# Editing a minibinder against a DUF86 domain-containing protein

The target, a DUF86 domain-containing protein: MSKRDARILLQGIMDEIERIERFTASLSFEEFKKNDLVYYATLRCLEIIGEAVKVLPKDLKERYSEVEWRKIPGLRDVIIHGYFGTDPEIIWDVVKRKVPELKIVIEAILDEMEGSK

The starting 75-residue minibinder: MSSEEIAKEAFPGLDDATVKRFVKFFEFIDKNKKNGKKGIDADELLKMANDLAAAFDPPQREFLKFFVKRVLARQ

Predicted starting complex, target first:
């Protein structure tokens, strides 16, 4: 995969992260539980993130091994087909903790790629 | 953000008419919760979801089915 192709994927991940932030920024957990459209839209963004992570270069993921890359592509399927699919607390933890952690790493990767120009 | 803005951002390929139907689908769900009704008619919800499904690709249709099941299960 080319360096430009990896940058496009990473920017796509960033775009979805920022959508999740915009959708949820003003919500409490209780409001999130009651907002079915935001819940639906957030899970759609997580799906797109998961698909992009599947195709990221393996050596890139190895350099940032603090991220559990292998768990991200399966998140939508675990939610849909597992116990987690009916528990909004799990999605809220993803939104409020895991997404910000991922954002920091994606920003670091993008900055590294820009610095090597 | 308005509901239409959220729907357009999450599903940028939908035309304006479909976005409005999508938002009305969620408004229907919310209205039935706020009126204190014990349940949403499953046939009615499924009809609305099926009308929306034509605008979605297969992964989005699968997720729509999951979401309908989730709404009905919490009744």
């Amino acid at each position: 995969m080319s360096k430009r192709d990896a940058r496009i994927l990473l920017q796509g991940i960033m775009d979805e992260i920022e959508r999740i932030e915009r959708f949820t920024a003003s919500l409490s957990f209780e409001e999130f539980k009651k907002n079915d459209l935001v819940y639906y839209a957030t899970l759609r963004c997580l799906e797109i993130i998961g698909e992009a992570v599947k195709v990221l270069p393996k050596d890139l993921k190895e350099r940032y091994s603090e991220v559990e890359w292998r768990k991200i592509p399966g998140l939508r399927d675990v939610i849909i087909h597992g116990y987690f699919g009916t528990d909004p607390e799990i999605i809220w933890d993803v939104v409020k903790r895991k997404v910000p952690e991922l954002k920091i790493v994606i920003e670091a990767i993008l900055d590294e790629m820009e610095g090597s120009k | 953000m308005s509901s239409e803005e959220i729907a357009k951002e999450a599903f940028p390929g939908l035309d304006d008419a479909t976005v409005k139907r999508f938002v009305k689908f969620f408004e229907f769900i919310d209205k039935n919760k706020k009126n204190g009704k014990k349940g949403i008619d499953a046939d009615e919800l499924l009809k609305m979801a099926n009308d929306l499904a034509a605008a979605f690709d297969p992964p989005q249709r699968e997720f729509l089915k999951f979401f309908v099941k989730r709404v009905l299960a919490r009744q």

The site is mostly helical. The target offers hydrophobic surface at Phe23, Leu37, Tyr40 and Leu43, charges at Arg19, Arg22, Asp36 and Arg44, and a loop from Phe84 to Thr86. The binder meets it with helices 1, 2 and 4 and nearby loops.

Every structure here is computed, as is every judgment of whether binding rises, falls or holds. Each candidate is compared with the current lead, initially the starting design. Edited residues belong to the binder, and the partners they touch belong to the target.

## Pro59 to Ser, Phe66 to Arg, Arg70 to Asp

In helix 4, Pro59 grazes Glu47 and Arg76, Phe66 rests on Ile80, and Arg70 pairs with Asp36 and lies against Tyr39. What does rearranging the charges do?

Prediction: The candidate ranks worse. Ser59 hydrogen-bonds to Arg44, Arg66 pairs with Glu47, and Asp70 bonds to Tyr40 and the Gly85 backbone. But the pose shifts, and binder Phe11 and Phe22 leave Tyr40, which may outweigh those gains.

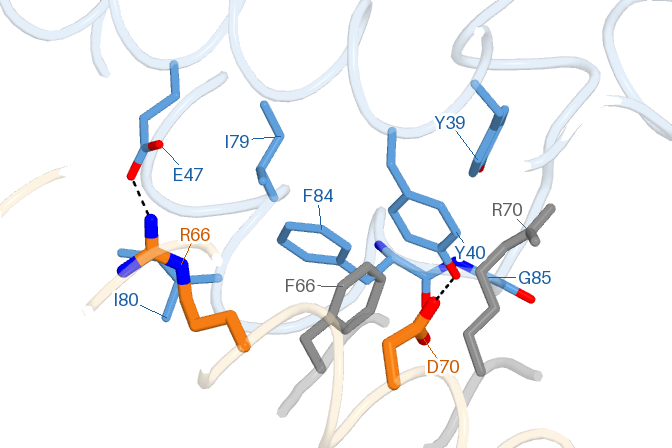
Arg70 to Asp and Phe66 to Arg near target Tyr40, Glu47 and Ile80, with old side chains gray, new ones orange and target residues blue. In every panel, a dashed line is a polar contact in that particular model; some don't hold up in repeat predictions, and the text doesn't count them.

## Lys20 to Glu, Asp30 to Thr, Pro59 to Ser, Phe67 to Val

Lys20 and Asp30, in helix 2, have no stable partners. Pro59 skims the target, while Phe67 covers Asp36 and Tyr40. Can the interface spare that ring?

Prediction: This set is expected to help and becomes the current lead. Thr30 hydrogen-bonds to Asp36 and Ser59 to Arg44, while Glu20 stays unengaged. Val67 keeps Tyr40, and binder Phe66 settles onto Tyr40 and Leu43. Removing an acid near Asp36 may contribute, though no edit is isolated.

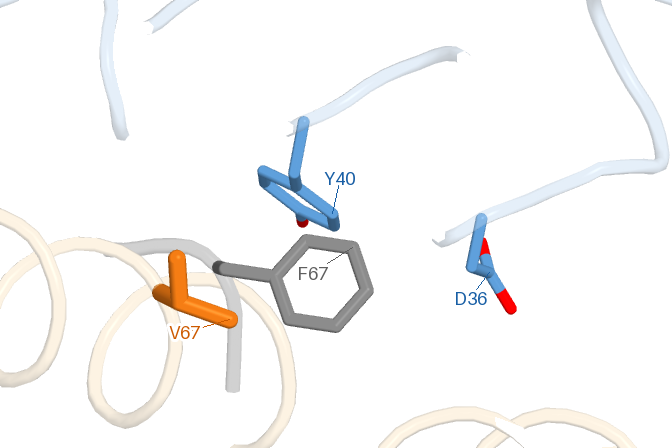
Phe67 to Val beside target Asp36 and Tyr40.

## Met1 to Tyr, Phe26 to Arg, Phe63 to Gln

Met1 lies on Arg22 and Phe23. Phe26, in helix 2, covers Asp36, Leu37 and Tyr40; Phe63, in helix 4, covers Tyr40, Leu43 and Arg44. Can more polar residues stand in?

Prediction: The candidate ranks far worse, with no reliable pose. Losing both rings around Tyr40 plausibly strips away hydrophobic packing.

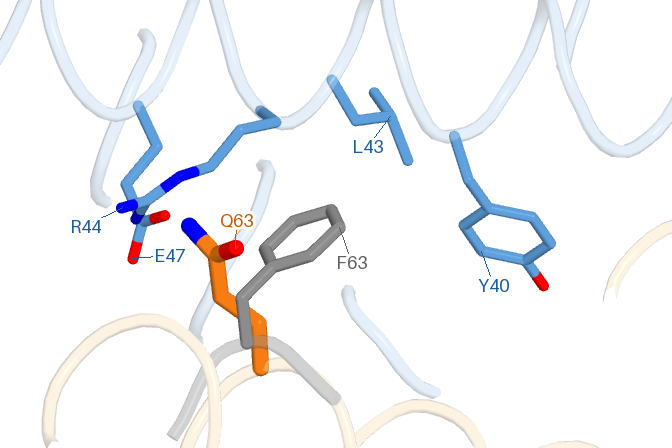
Phe63 to Gln, overlaid on the earlier pose, near target Tyr40, Leu43 and Arg44.

## Met1 to Ile, Ser59 to Tyr, Gln60 to Glu, Phe63 to His

Met1 touches Arg22 and Phe23. Around target Arg44, Ser59 makes a hydrogen bond, Gln60 brushes past and Phe63 packs. Is an acid useful here?

Prediction: Together these edits are predicted to be very damaging. Ile1 keeps its partners, Glu60 forms a salt bridge with Arg44, and Tyr59 bonds to Glu47. His63, however, only grazes Glu47, suggesting that polar gains cannot replace the phenylalanine's packing.

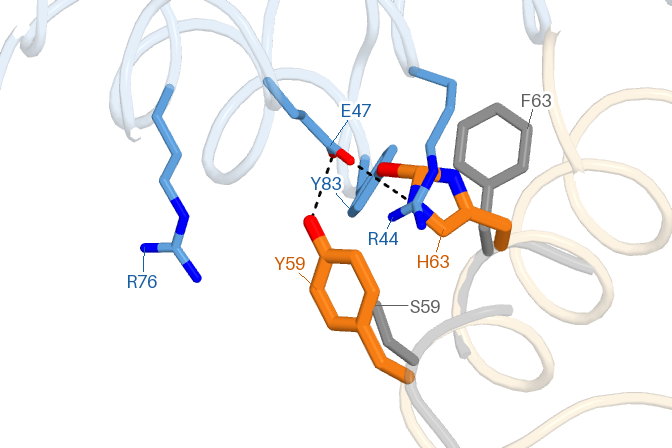
Phe63 to His and Ser59 to Tyr near target Arg44 and Glu47, with the old binder overlaid on the new pose.

## Phe11 to Gln, Thr30 to Lys, Arg70 to Val

Phe11, in a loop, leans on Arg44, and Thr30 bonds to Asp36. Arg70 now bonds to Tyr39 and Tyr40 and touches Thr86. How replaceable are they?

Prediction: The result is far inferior by the score. Gln11 and Val70 hardly reach the target, and Lys30 finds no lasting partner despite the nearby acid. The lost hydrogen bonds and ring packing probably add up.

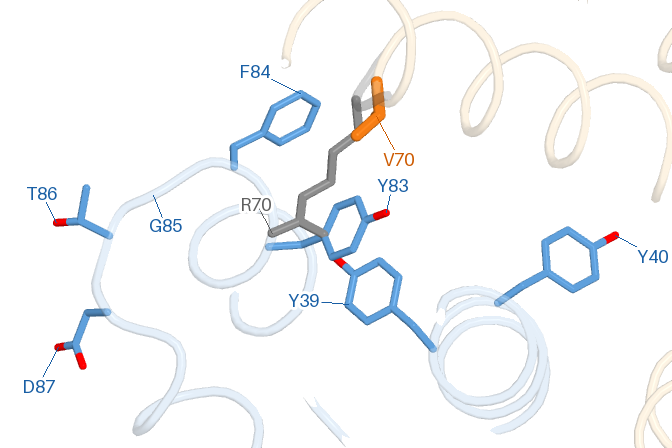
Arg70 to Val near target Tyr39, Tyr40 and Phe84.

## Glu9 to Trp, Ala10 to Val, Phe26 to Met, Ser59 to Trp

In helix 1, Glu9 pairs with Arg19 and Arg22, and Ala10 sits against Phe23 and Ala41. Phe26 reaches Tyr40, and Ser59 bonds to Arg44. Is there room for more bulk?

Prediction: The edits are expected to hurt badly. The pose moves: Trp59 lands on Arg19 and Phe23, binder Met1 and Ile6 leave Phe23, and Met26 misses Tyr40. Trp9 touches Arg22 but cannot form salt bridges. The larger residues may not fit the original arrangement.

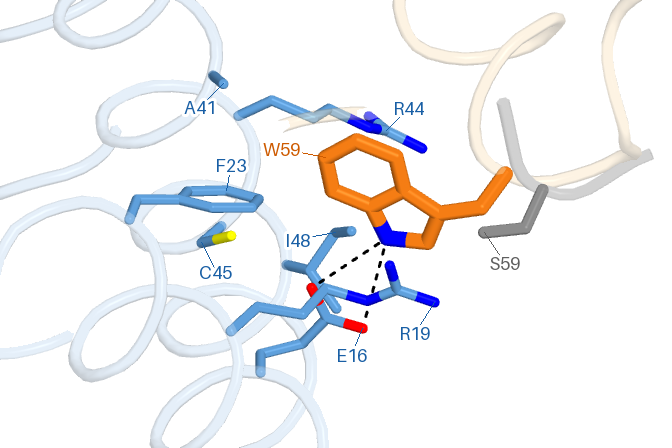
Ser59 to Trp near target Arg19, Phe23 and Arg44, with the old binder overlaid on the new pose.

## Ser59 to Tyr, Phe63 to Asp, Arg70 to Leu

Ser59 and Phe63 both meet Arg44, while Arg70 bonds to Tyr39 and Tyr40. What if position 63 offers the arginine a charge?

Prediction: This candidate ranks much worse. Asp63 does pair with Arg44, but gives up Tyr40 and Leu43. Tyr59 has no stable partner, and Leu70 rests on Tyr83. Again, a salt bridge seems poor compensation for lost packing and hydrogen bonds.

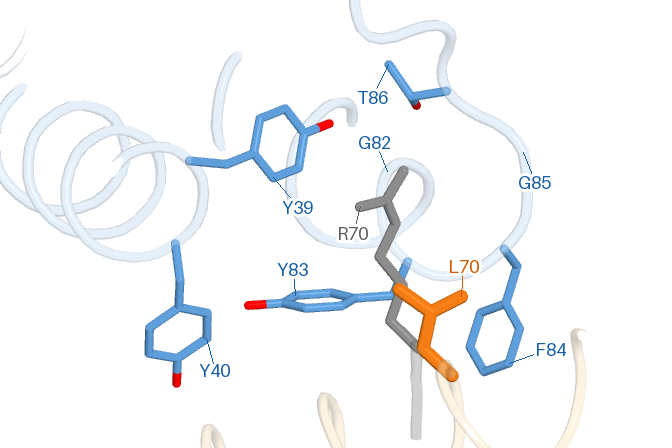
Arg70 to Leu near target Tyr39, Tyr40 and Tyr83.

## Met1 to Arg, Phe26 to Tyr, Ile29 to Met, Arg74 to Lys

Met1 lies on Arg22 and Phe23, and Phe26 on Asp36, Leu37 and Tyr40. Ile29 brushes Asp36, and Arg74 brushes Thr86. Do these mostly conservative swaps fit?

Prediction: They are predicted to be severely damaging, and no dependable pose emerges. The Tyr26 hydroxyl might be hard to bury, or Arg1 might repel Arg22.

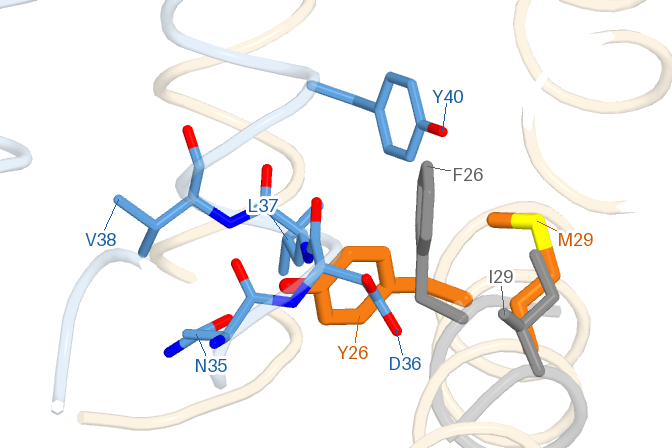
Phe26 to Tyr and Ile29 to Met, overlaid on the earlier pose, near target Asp36, Leu37 and Tyr40.

## Ala10 to Leu, Phe26 to Val, Thr30 to Arg, Arg70 to His

Ala10 touches Phe23 and Ala41, Phe26 spans Asp36 to Tyr40, Thr30 bonds to Asp36, and Arg70 bonds to Tyr39 and Tyr40. Can their sizes be traded around?

Prediction: By the score, the candidate is greatly inferior. Leu10 keeps its partners and His70 still bonds to Tyr40, but Val26 falls short of that ring and Arg30 merely grazes Asp36. Thinner packing is a likely cost.

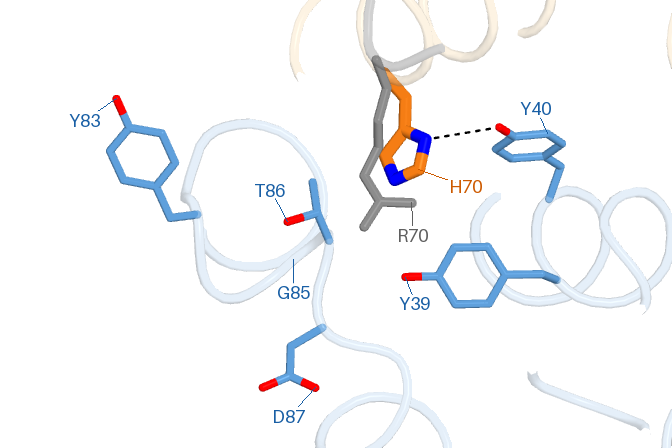
Arg70 to His near target Tyr39, Tyr40 and Thr86.

## Ile6 to Val, Phe26 to Tyr, Phe63 to Leu, Arg70 to Lys

Ile6 sits on Phe23 and Leu37, while Phe26, Phe63 and Arg70 surround Tyr40. Is similar chemistry enough?

Prediction: The set ranks far worse, and the model cannot place it with confidence. Several small mismatches may accumulate, and Tyr26 is again a suspect.

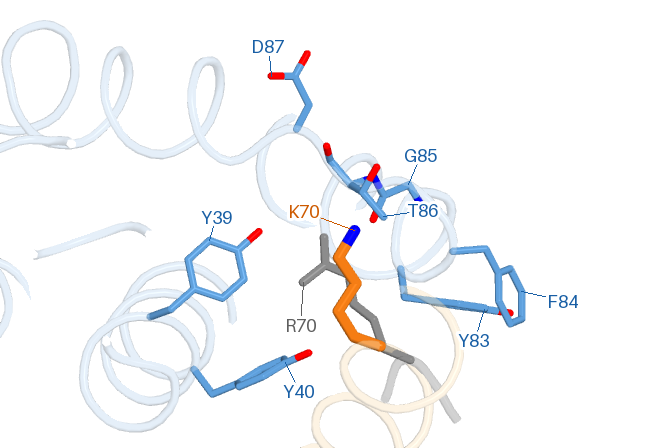
Arg70 to Lys, overlaid on the earlier pose, near target Tyr39, Tyr40 and Thr86.

## Met1 to Gln, Lys69 to Met, Val71 to Tyr, Arg74 to Thr

Met1 touches Arg22 and Phe23. In helix 4, Lys69 has no regular partner, Val71 skims Tyr40, and Arg74 skims Thr86. How much do the edges matter?

Prediction: These edits are expected to hurt considerably. Gln1 retains only Phe23, Met69 and Tyr71 make no lasting contact, and Thr74 grazes Tyr83. Such modest contact changes do not explain the large drop.

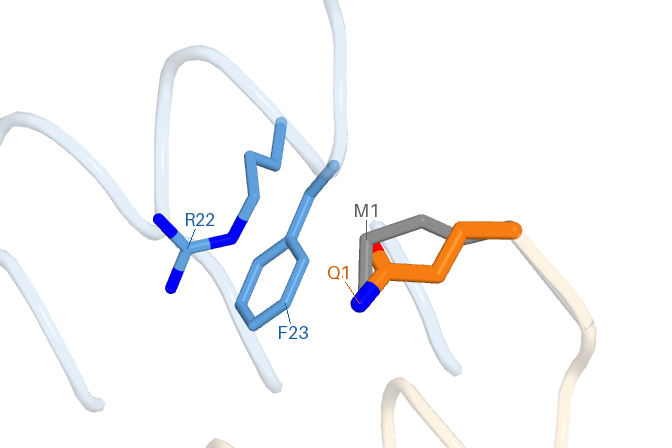
Met1 to Gln beside target Arg22 and Phe23.

## Glu9 to Gln, Ile29 to Ala, Phe63 to His

Glu9 pairs with Arg19 and Arg22, Ile29 brushes Asp36, and Phe63 covers Tyr40, Leu43 and Arg44. Can a neutral amide and a polar ring serve?

Prediction: The combination is predicted to be highly damaging and yields no trustworthy pose. It removes charge pairing at one patch and hydrophobic surface at another, and either could be responsible.

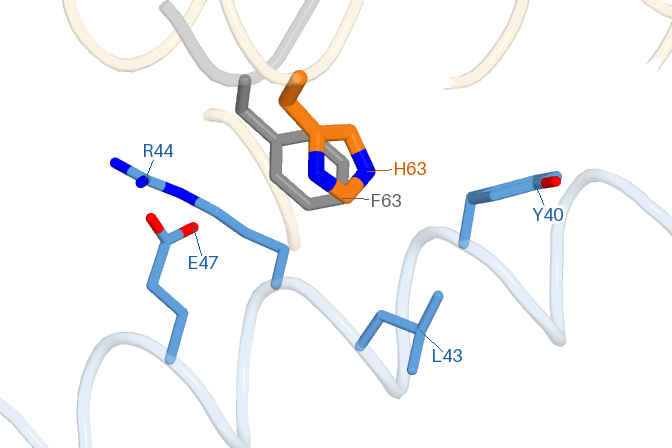
Phe63 to His near target Tyr40, Leu43 and Arg44.

## Phe11 to Trp, Glu44 to Lys, Arg70 to Asp

Phe11 leans on target Arg44. The binder's Glu44, in helix 3, has no steady partner, and Arg70 bonds to Tyr39 and Tyr40. What do a larger ring and reversed charges bring?

Prediction: This candidate ranks better and takes over as the current lead. Trp11 spreads across Tyr40, Ala41 and Arg44, while Lys44 stays unengaged. Asp70 hydrogen-bonds to Tyr40 and to Thr86, including its backbone, and binder Arg74 now engages Tyr39 and Tyr40. Fuller coverage of Tyr40 probably helps. Asp70 also appeared in the first candidate, so its value may depend on its neighbors.

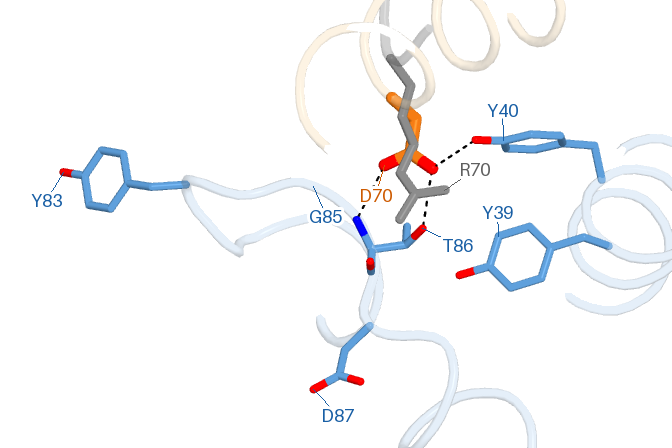
Arg70 to Asp near target Tyr39, Tyr40 and Thr86.

## Ser3 to Ile, Thr30 to Glu, Gln60 to Lys, Ala73 to Asn

Thr30 bonds to Asp36. Ser3 lightly touches Leu37, Gln60 skims Arg44, and Ala73 skims Phe84 and Gly85. Does building out the rim pay?

Prediction: The candidate is inferior by the score. Ile3 packs against Leu37 and Asn73 bonds to the Phe84 backbone, but Glu30 loses the Asp36 bond and Lys60 has no stable partner. Both now sit near like charges, which may cost more than the rim gains.

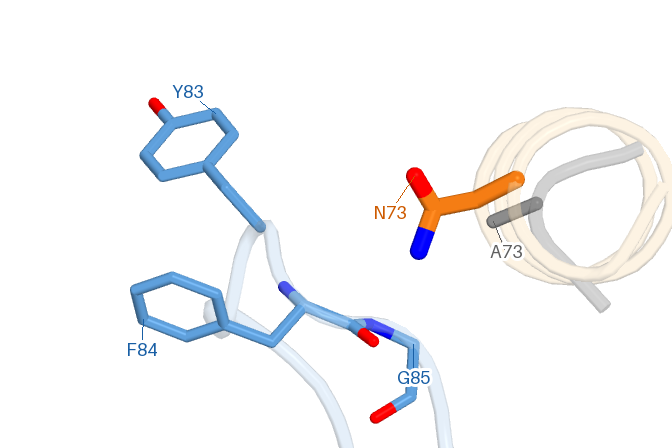
Ala73 to Asn beside target Tyr83, Phe84 and Gly85.

## Glu9 to Ile, Phe26 to Ile, Ile29 to His, Ser59 to Trp

Glu9 pairs with Arg22, Phe26 and Ile29 press against Asp36, and Ser59 bonds to Arg44. Can hydrophobic contact replace polar links?

Prediction: A large loss is expected. Ile26 keeps the phenylalanine's partners, Ile9 rests on Arg19 and Phe23, and Trp59 on Glu51, while His29 disengages. Binder Lys33 also loses its salt bridge to Asp36, and Asp70 its bonds to Thr86. The missing polar links probably matter.

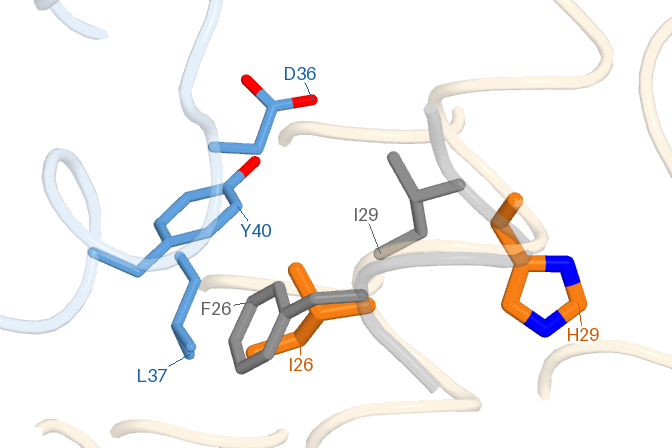
Phe26 to Ile and Ile29 to His near target Asp36, Leu37 and Tyr40.

## Ser3 to Met, Ile6 to Phe, Phe26 to Tyr, Gln60 to Tyr

Ser3 grazes Leu37, against which Ile6 and Phe26 both pack, and Gln60 grazes Arg44. Will larger side chains fill the space?

Prediction: The set ranks far worse, without a credible pose. Crowding around Leu37 is plausible. Every candidate carrying Tyr26 lacks a reliable pose, though it never appears alone.

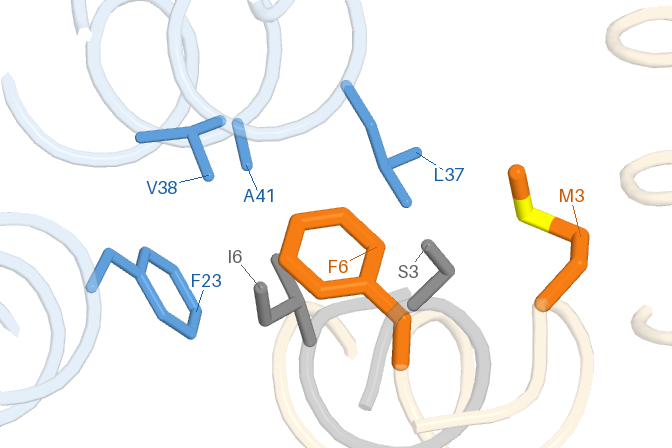
Ile6 to Phe and Ser3 to Met, overlaid on the earlier pose, near target Phe23 and Leu37.

## The resulting design

The best design overall: MSSEEIAKEAWPGLDDATVERFVKFFEFITKNKKNGKKGIDADKLLKMANDLAAAFDPSQREFLKFVVKDVLARQ

It carries Lys20 to Glu, Asp30 to Thr, Pro59 to Ser and Phe67 to Val, followed by Phe11 to Trp, Glu44 to Lys and Arg70 to Asp. It ranks better than the start, and its predicted interface is confident.

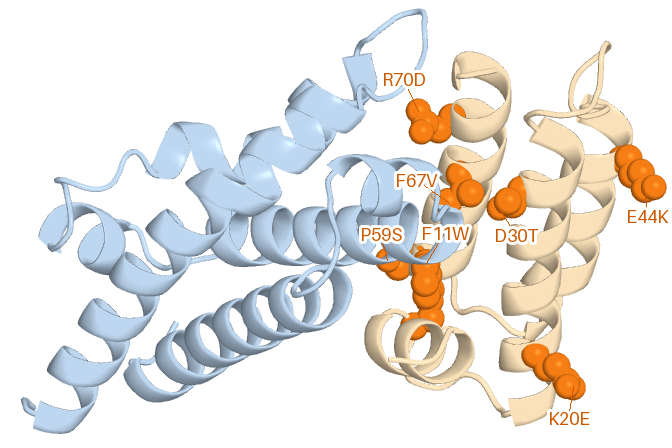
The final complex, target pale blue and binder pale orange, with side chains that differ from the start as orange spheres.

## What this target wants

The predictions favor a hydrophobic collar around target Tyr40, built from binder Trp11, Phe26, Phe63, Phe66 and the smaller Val67 and Val71. Every candidate that replaces Phe26 or Phe63 ranks far worse, although always alongside other edits. At target Phe23, they favor keeping binder Met1, Ile6 and a small Ala10.

Around that core, they favor well-placed polar groups on the binder: Glu9 for target Arg22, Thr30 and Lys33 for Asp36, Ser59 for Arg44, and Asp70 with Arg74 for Tyr40 and the Thr86 loop.

They disfavor bulky rings at binder position 59, long charged side chains at 30, a hydroxyl added to Phe26, and salt bridges bought at the expense of aromatic packing.